# Tuning a nanobody against a LysR substrate-binding domain

The target is a LysR substrate-binding domain-containing protein from Acinetobacter.

Target sequence: MTNFDITNSERCFKIALTDIGGLYFLPKIYEKLDKIAPNISLEVVSMDMNKLTDWLITGKIDAAICNKNLEDRNINTLKLFQEKYVCLVSNNIKLENNELTLQQFLKENHAIVSASTGHNLVENYLNKKGLRRKIKLRVPQFSILNELIEKHNLIVTVPERISLFFESNKNINIYDVPFELPEFDITLHWYKKSSDIAAQKWFIKFLQHTLNNLTI

Starting nanobody, numbered sequentially rather than by an antibody scheme: QVQLQESGGGLVQAGGSLRLSCAASGTIVSKRPSGWYRQAPGKERELVAGITRTGGILYADSVKGRFTISRDNAKNTVYLQMNSLKPEDTAVYYCAVRTKGRRLNSLDNLYWGQGTQVTVSS

A model of the two together, with the target as the first chain:
């Protein structure tokens, strides 16, 4: 029997997340982990989509949650849920009929995050359509943007669940992206051939159970 | 066209429970943000619980841990389970589905139900 000893283990599990993935997932993960496995520790590694497969295969991380399928024969993938993008817009930007049109979207200034986060679908769509938006700010992570959106009339595109963290800011409105983007999957990834298969199986099952029915 | 039919309100003693239901027609509740709002006498209408298209959920701080919103997409119905009710929860409760924008806390651009009274006695 290769059961993982949850009670006594001092294993450090490593998970790759974006900053907004941390904001959304980590509070529940840590709360549950602390209750059922108090001697286990957790390390969050900042997401880099270019390195993710190598990190999983070499054991630098035990799991990753991201917005793309890795499509590698050695990597397991599990869909957690589907998501859509929405736009965060300052109240200072005047919109006709309380709608963000494509013309206004292209006219206004935008802040975007690094493609290494995996959040580049909007730019890919625009490029395919021969459209360009005005990018005034490029940042490594989403978390920087809250104050900047409000004060500087920037549009930011975020996953819909992340927009819920902005609901308390009455100076920011939330609109659809003004063109048809498909929903995207939020997916969990892990290496098929882990050297510590009992610990990995437990950790993946723990994540699957814990991340069911997330709320803010 | 859009109709939101609320049920389940009533009089209950403090500490009790109620379950509100909102059956929708003329709109699909899984394609728009929707939820429950309430208005107490002399106060502005406020979000109680909302659910996004993709299933993200937001609760007002005053009800967190006591109320549960859920959605049955097959029945096109939104529910609010209200447990551990307090006299402060006394209000008219409205089901709503958003017509424009995605912000749950905004009171603009919503289709509203007629409202159902919830009264919590001491």
């Amino acid at each position: 029997m290769t059961n993982f000893d949850i009670t006594n283990s001092e294993r450090c599990f490593k998970i790759a997340l974006t900053d907004i993935g941390g904001l959304y997932f980590l509070p529940k993960i840590y709360e549950k982990l602390d209750k059922i496995a108090p001697n286990i520790s957790l390390e969050v590694v900042s997401m880099d989509m270019n390195k993710l497969t190598d990190w999983l295969i070499t054991g630098k991380i035990d799991a990753a949650i991201c917005n793309k399928n890795l499509e590698d024969r050695n990597i397991n993938t599990l869909k957690l849920f589907q998501e859509k993008y929405v736009c965060l817009v300052s109240n200072n930007i005047k919109l006709e009929n309380n709608e963000l049109t494509l013309q206004q979207f292209l006219k206004e200034n935008h802040a975007i995050v690094s493609a290494s986060t995996g959040h580049n679908l909007v730019e890919n769509y625009l490029n395919k359509k021969g459209l360009r938006r005005k990018i005034k700010l490029r940042v490594p992570q989403f978390s920087i943007l809250n104050e900047l959106i409000e004060k500087h009339n920037l549009i930011v595109t975020v996953p819909e669940r992340i927009s819920l963290f902005f609901e308390s800011n009455k100076n920011i409105n939330i609109y659809d992206v003004p063109f048809e983007l498909p929903e995207f999957d939020i997916t969990l990834h892990w290496y098929k051939k882990s050297s510590d298969i009992a610990a990995q199986k437990w950790f993946i099952k723990f994540l699957q159970h814990t991340l069911n029915n997330l709320t803010i | 066209q859009v109709q939101l039919q609320e049920s389940g309100g009533g009089l209950v003693q403090a500490g009790g429970s109620l379950r509100l239901s909102c059956a929708a027609s003329g709109t699909i509740v899984s394609k728009r943000p929707s939820g429950w709002y309430r208005q107490a006498p002399g106060k502005e209408r406020e979000l109680v619980a909302g659910i996004t298209r993709t299933g993200g959920i937001l609760y007002a701080d005053s009800v967190k841990g006591r109320f549960t919103i859920s959605r049955d997409n097959a029945k096109n119905t939104v529910y609010l389970q209200m447990n551990s009710l307090k006299p402060e929860d006394t209000a008219v409760y409205y089901c709503a589905v958003r017509t424009k924008g995605r912000r749950l806390n905004s009171l603009d651009n919503l289709y509203w139900g007629q409202g159902t009274q919830v009264t919590v006695s001491s």

The structures and binding effects described here, however plausible, are computed predictions and have not been measured.

## CDR2 beside a target helix

Binder Ile57 lightly brushes target Leu164 and Ile216. Could Ile57→Pro cost the binder some of its grip?

Prediction: Yes, the grip loosens. Proline grazes only Leu164, and binder Lys100 loses its hydrogen bond to target Asn97. The ring may constrain the backbone unfavorably.

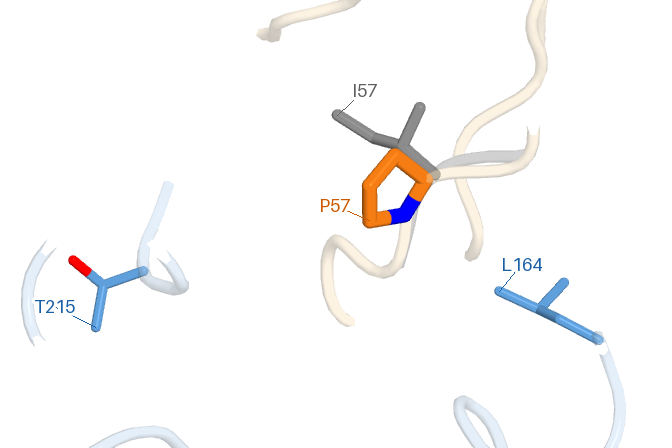
Ile57→Pro, with the old side chain gray, the new one orange, and target Leu164 and Thr215 blue. Each close-up shows one of several predicted models, with close polar atoms joined by dashes; the text goes by what most predictions agree on, which may be fewer bonds.

At the same lightly engaged position, does Ile57→His leave binding intact?

Prediction: No, it impairs binding severely. Histidine also misses target Ile216, and binder Thr52 and Lys100 lose hydrogen bonds. Both mutants suggest that isoleucine's nonpolar shape helps seat the loop, and Ile57 stays.

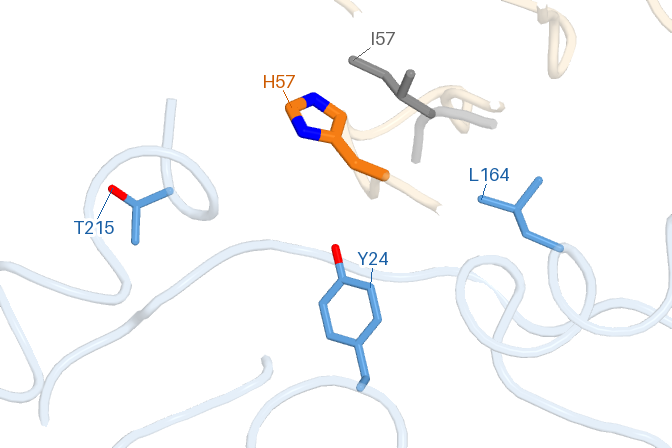
Ile57→His with target Tyr24, Leu164 and Thr215.

## CDR3 along a target loop and strand

Binder Lys100 hydrogen-bonds to the backbone of target Asn97 and rests against Glu99. Is the Lys100→Thr mutant a stronger or weaker binder than the parent, the best design so far?

Prediction: Neither, it is about on par. Threonine bonds to the backbone of target Asn98 instead, apparently an even trade. The parent keeps lysine.

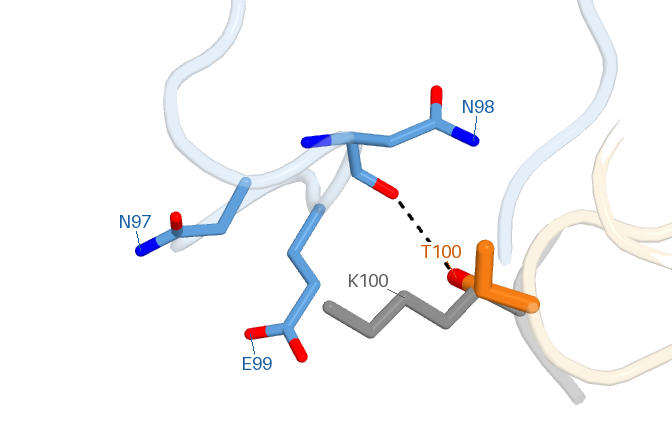
Lys100→Thr with target Asn97, Asn98 and Glu99.

Binder Arg102 lies against target Ile174, Tyr175 and Asp176, pairing backbones with Ile174 and forming a salt bridge with Asp176. Will the target be bound less tightly after Arg102→Gly?

Prediction: No, more tightly, and this mutant becomes the parent. Glycine keeps only the backbone hydrogen bond. Binder Leu104 now packs against target Glu167, while binder Arg103 loses its salt bridge there and some hydrogen bonds. The contacts alone do not explain the gain; perhaps glycine lets the loop settle with less strain.

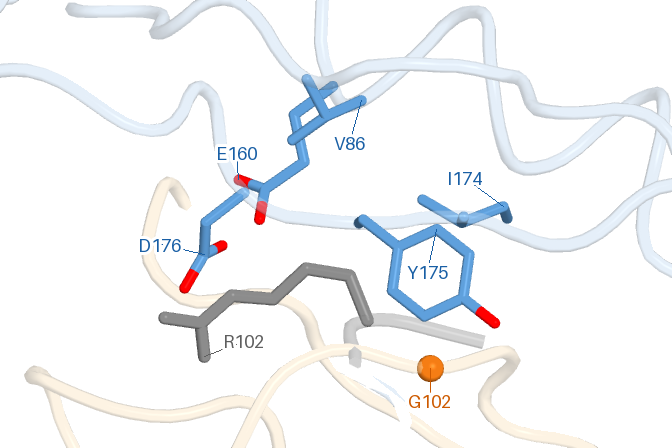
Arg102→Gly with target Ile174, Tyr175 and Asp176.

## CDR2 from target Glu83 to Glu167

Binder Thr54 hydrogen-bonds to target Glu83, Glu160 and Arg161, and packs against Glu83 and Lys84. Is the effect of Thr54→Ser on affinity positive, negative, or null?

Prediction: Positive, so Ser54 is carried forward. Serine keeps the hydrogen bonds and gives up the Lys84 contact. The hydroxyl seems to do the work, while threonine's methyl group may crowd this polar site.

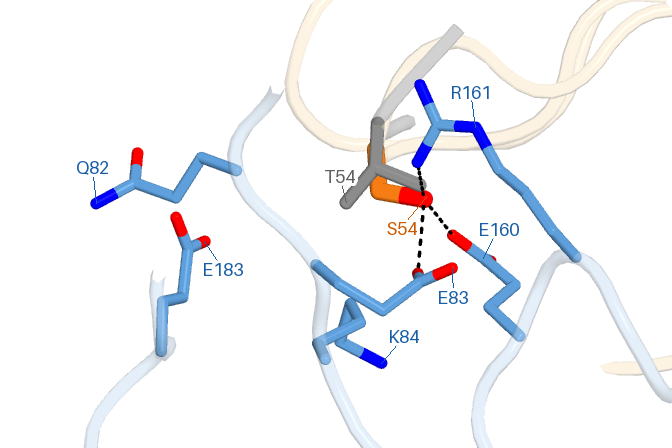
Thr54→Ser with target Glu83, Lys84, Glu160 and Arg161.

Binder Thr52 hydrogen-bonds to target Glu160 and nestles against both it and Leu164. Is binding preserved in the Thr52→Ser mutant?

Prediction: No, it is reduced. The hydrogen bond survives, but the Leu164 contact disappears. Here the methyl group probably supplies useful nonpolar packing, so the same substitution can have opposite effects two residues apart.

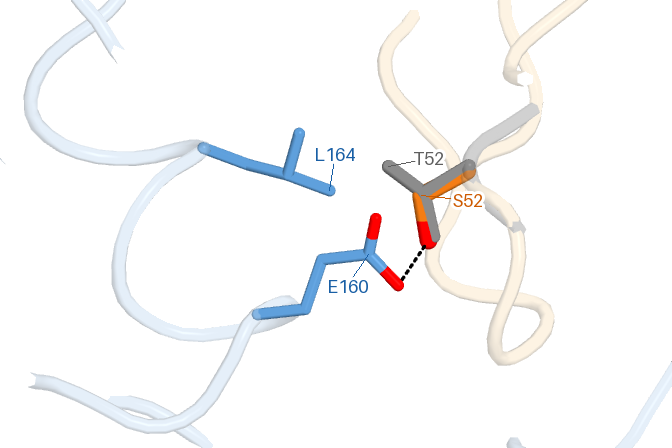
Thr52→Ser with target Glu160 and Leu164.

Binder Ser54 sits in a hydrogen-bond network with target Glu83, Glu160 and Arg161. Could Ser54→Asp loosen the binder's hold?

Prediction: Yes, greatly. Aspartate forms a salt bridge with Arg161 but brings negative charge close to both glutamates, and binder Thr52 loses its bond to Glu160. Repulsion likely outweighs the new attraction.

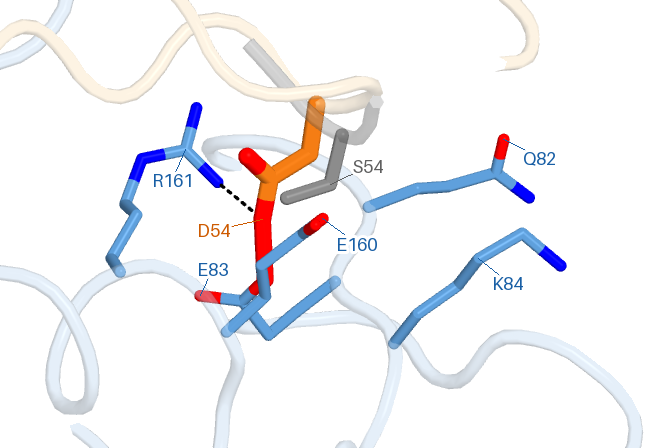
Ser54→Asp with target Glu83, Glu160 and Arg161.

Binder Gly56 just skims target Arg161 and Leu164. Does Gly56→Arg leave binding intact?

Prediction: No, binding suffers badly. No reliable bound arrangement emerges, so the new contacts are unknown. A long side chain may simply not fit against the helix.

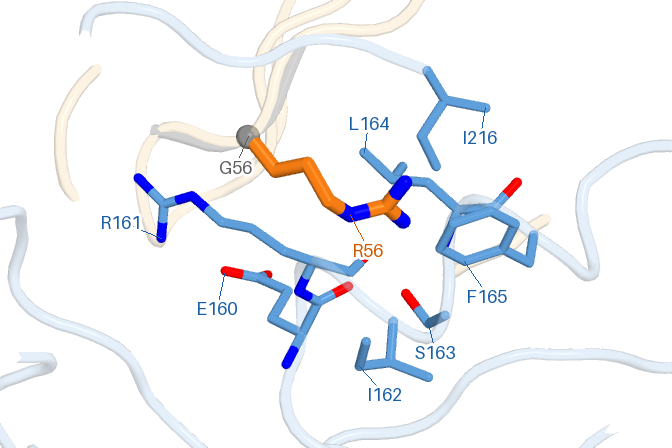
Gly56→Arg laid onto the parent's pose, with target Glu160, Arg161 and Leu164.

Binder Leu58 leans on target Glu167. Does the Leu58→His mutant bind more strongly or more weakly than the parent?

Prediction: Far more weakly. Histidine packs against target Leu164 instead, and the binder shifts. Despite new contacts elsewhere, binder Thr52 and the Ser54 backbone lose hydrogen bonds to target Glu160. Leucine may keep CDR2 aligned in a way that a polar ring cannot.

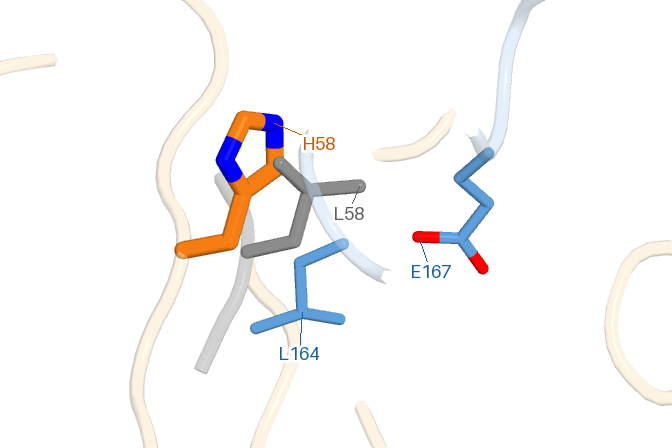
Leu58→His with target Leu164 and Glu167.

The parent still has Gly56, in faint contact with target Arg161 and Leu164. Will the target be held less tightly after Gly56→Ser?

Prediction: Yes, much less tightly. Serine adds no real contact, while binder Arg53 stops packing against target Lys84 and binder Ser54 loses its bond to target Glu83. Even a small side chain seems to disturb the loop.

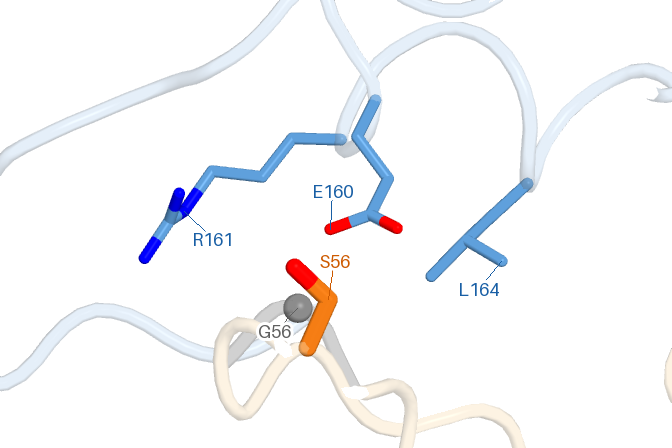
Gly56→Ser with target Glu160, Arg161 and Leu164.

Binder Gly55 scarcely reaches target Arg161. Is the effect of Gly55→Thr on affinity positive, negative, or null?

Prediction: Negative. Threonine gains a hydrogen bond to Arg161, so the contacts do not account for the decline. The loop may need a backbone shape that comes easily to glycine but strains a branched residue.

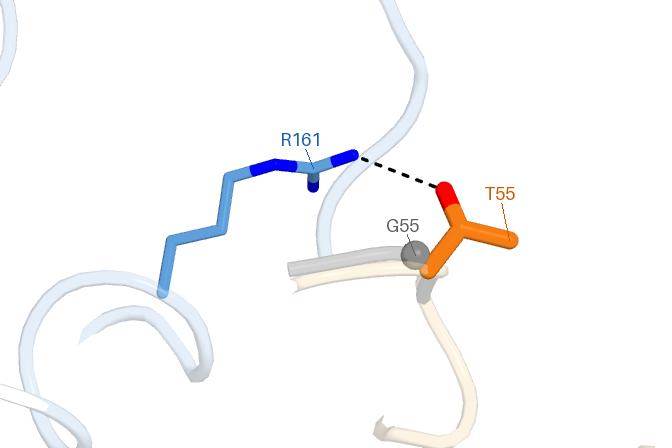
Gly55→Thr with target Arg161.

## CDR3 around target Ile174

Binder Gly101 makes glancing contact with target Ile174. Is binding preserved in the Gly101→Arg mutant?

Prediction: No, it is sharply reduced. Arginine forms a salt bridge with target Glu99, but the binder moves. Binder Gly102 loses its backbone pairing with Ile174, and binder Thr52 and Lys100 lose hydrogen bonds too. The new charge pair apparently cannot repay those losses.

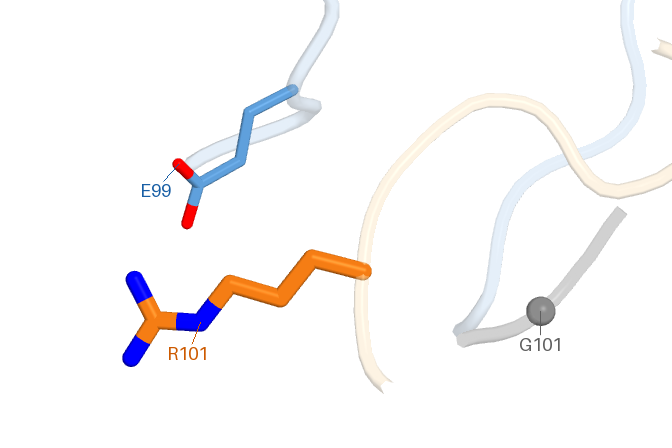
Gly101→Arg with target Glu99, the parent laid onto the mutant's pose.

Binder Arg103 hydrogen-bonds to the backbone of target Glu167 and stretches along Glu167, Lys170 and Ile174. Could Arg103→Leu cost the binder some grip?

Prediction: Yes, a great deal. The mutant cannot be placed on the target with confidence. Leucine lacks arginine's reach and side-chain hydrogen-bond donors, which plausibly anchor CDR3.

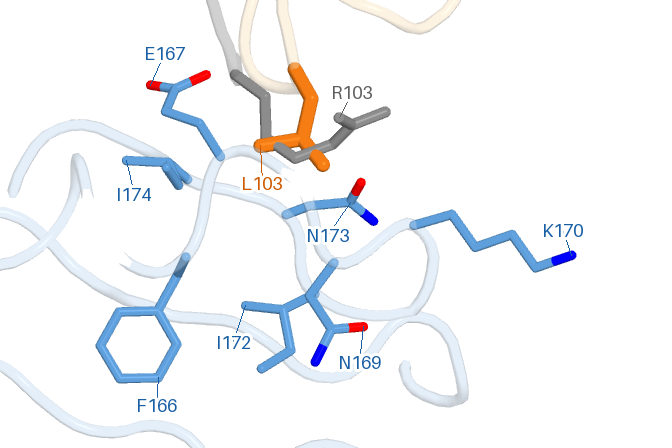
Arg103→Leu with target Glu167, Lys170 and Ile174.

## CDR2 near target Lys84 and Arg161

In the parent, Arg53 presses against target Lys84, which is also positive, and its backbone hydrogen-bonds to target Glu160. Does Arg53→Pro leave binding intact?

Prediction: Yes, and it improves binding, making this mutant the parent. Proline only brushes Lys84 and Glu160. Relief of charge repulsion is a likely reason, and the ring may also steady the loop.

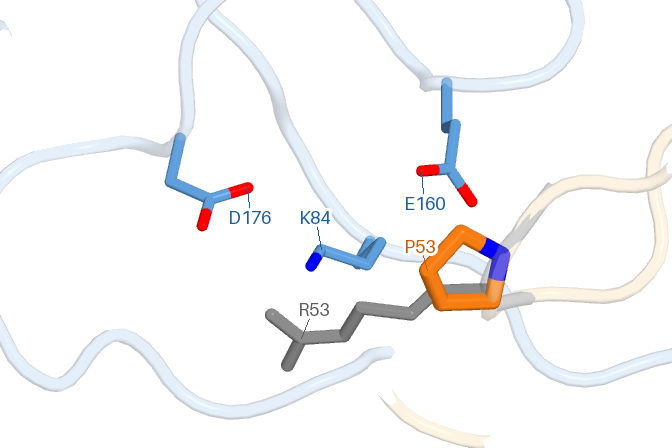
Arg53→Pro with target Lys84, Glu160 and Asp176.

With Pro53 in the binder, Gly56 still only skims target Arg161 and Leu164. Is the Gly56→Ser mutant stronger or weaker than this parent?

Prediction: Weaker, so glycine stays. Serine now packs against Arg161, and binder Ser54 against target Glu160, but binder Thr52 loses its packing with Leu164. Again, a side chain here appears to unsettle its neighbors.

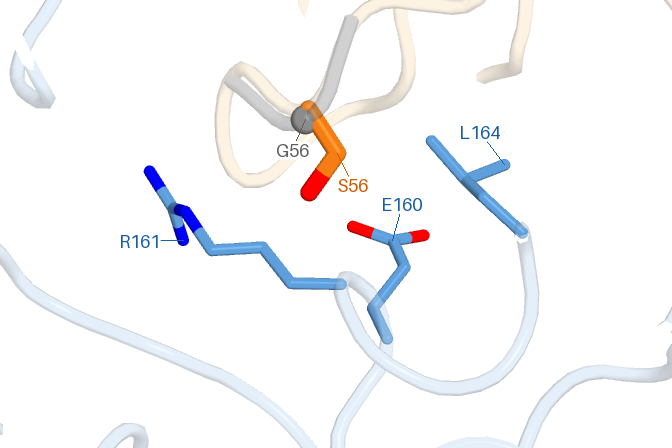
Gly56→Ser in the Pro53 parent, with target Glu160, Arg161 and Leu164.

## The whole interface

The best design combines Arg53→Pro, Thr54→Ser and Arg102→Gly. It is predicted to bind far better than the starting nanobody, through a confidently modelled interface.

Final sequence: QVQLQESGGGLVQAGGSLRLSCAASGTIVSKRPSGWYRQAPGKERELVAGITPSGGILYADSVKGRFTISRDNAKNTVYLQMNSLKPEDTAVYYCAVRTKGGRLNSLDNLYWGQGTQVTVSS

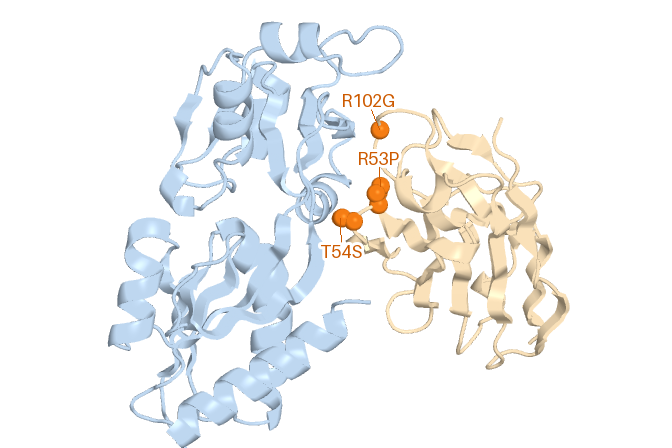
The final complex, with the target pale blue, the binder pale orange, and side chains that differ from the start as orange spheres.

In the binder's CDR2, the predictions favor a small hydroxyl side chain at 54, bonding to target Glu83, Glu160 and Arg161, and threonine at 52, reaching both target Glu160 and Leu164. They prefer proline over arginine at 53, glycines at 55 and 56, and aliphatic Ile57 and Leu58 against target Ile216 and Glu167, respectively.

In CDR3, they favor glycine at 101 and 102, with the latter's backbone paired to target Ile174, and a long, hydrogen-bonding arginine at 103. Position 100 accepts lysine or threonine. Binder Leu104 and Asn105 hydrogen-bond to target Glu167, and CDR1 Arg32 forms a salt bridge with target Asp176, though no mutant tests these positions.

The predictions disfavor placing like charges near target Glu83, Glu160 or Lys84, adding side chains to the binder's loop glycines, and gaining a salt bridge at the expense of the existing hydrogen-bond network.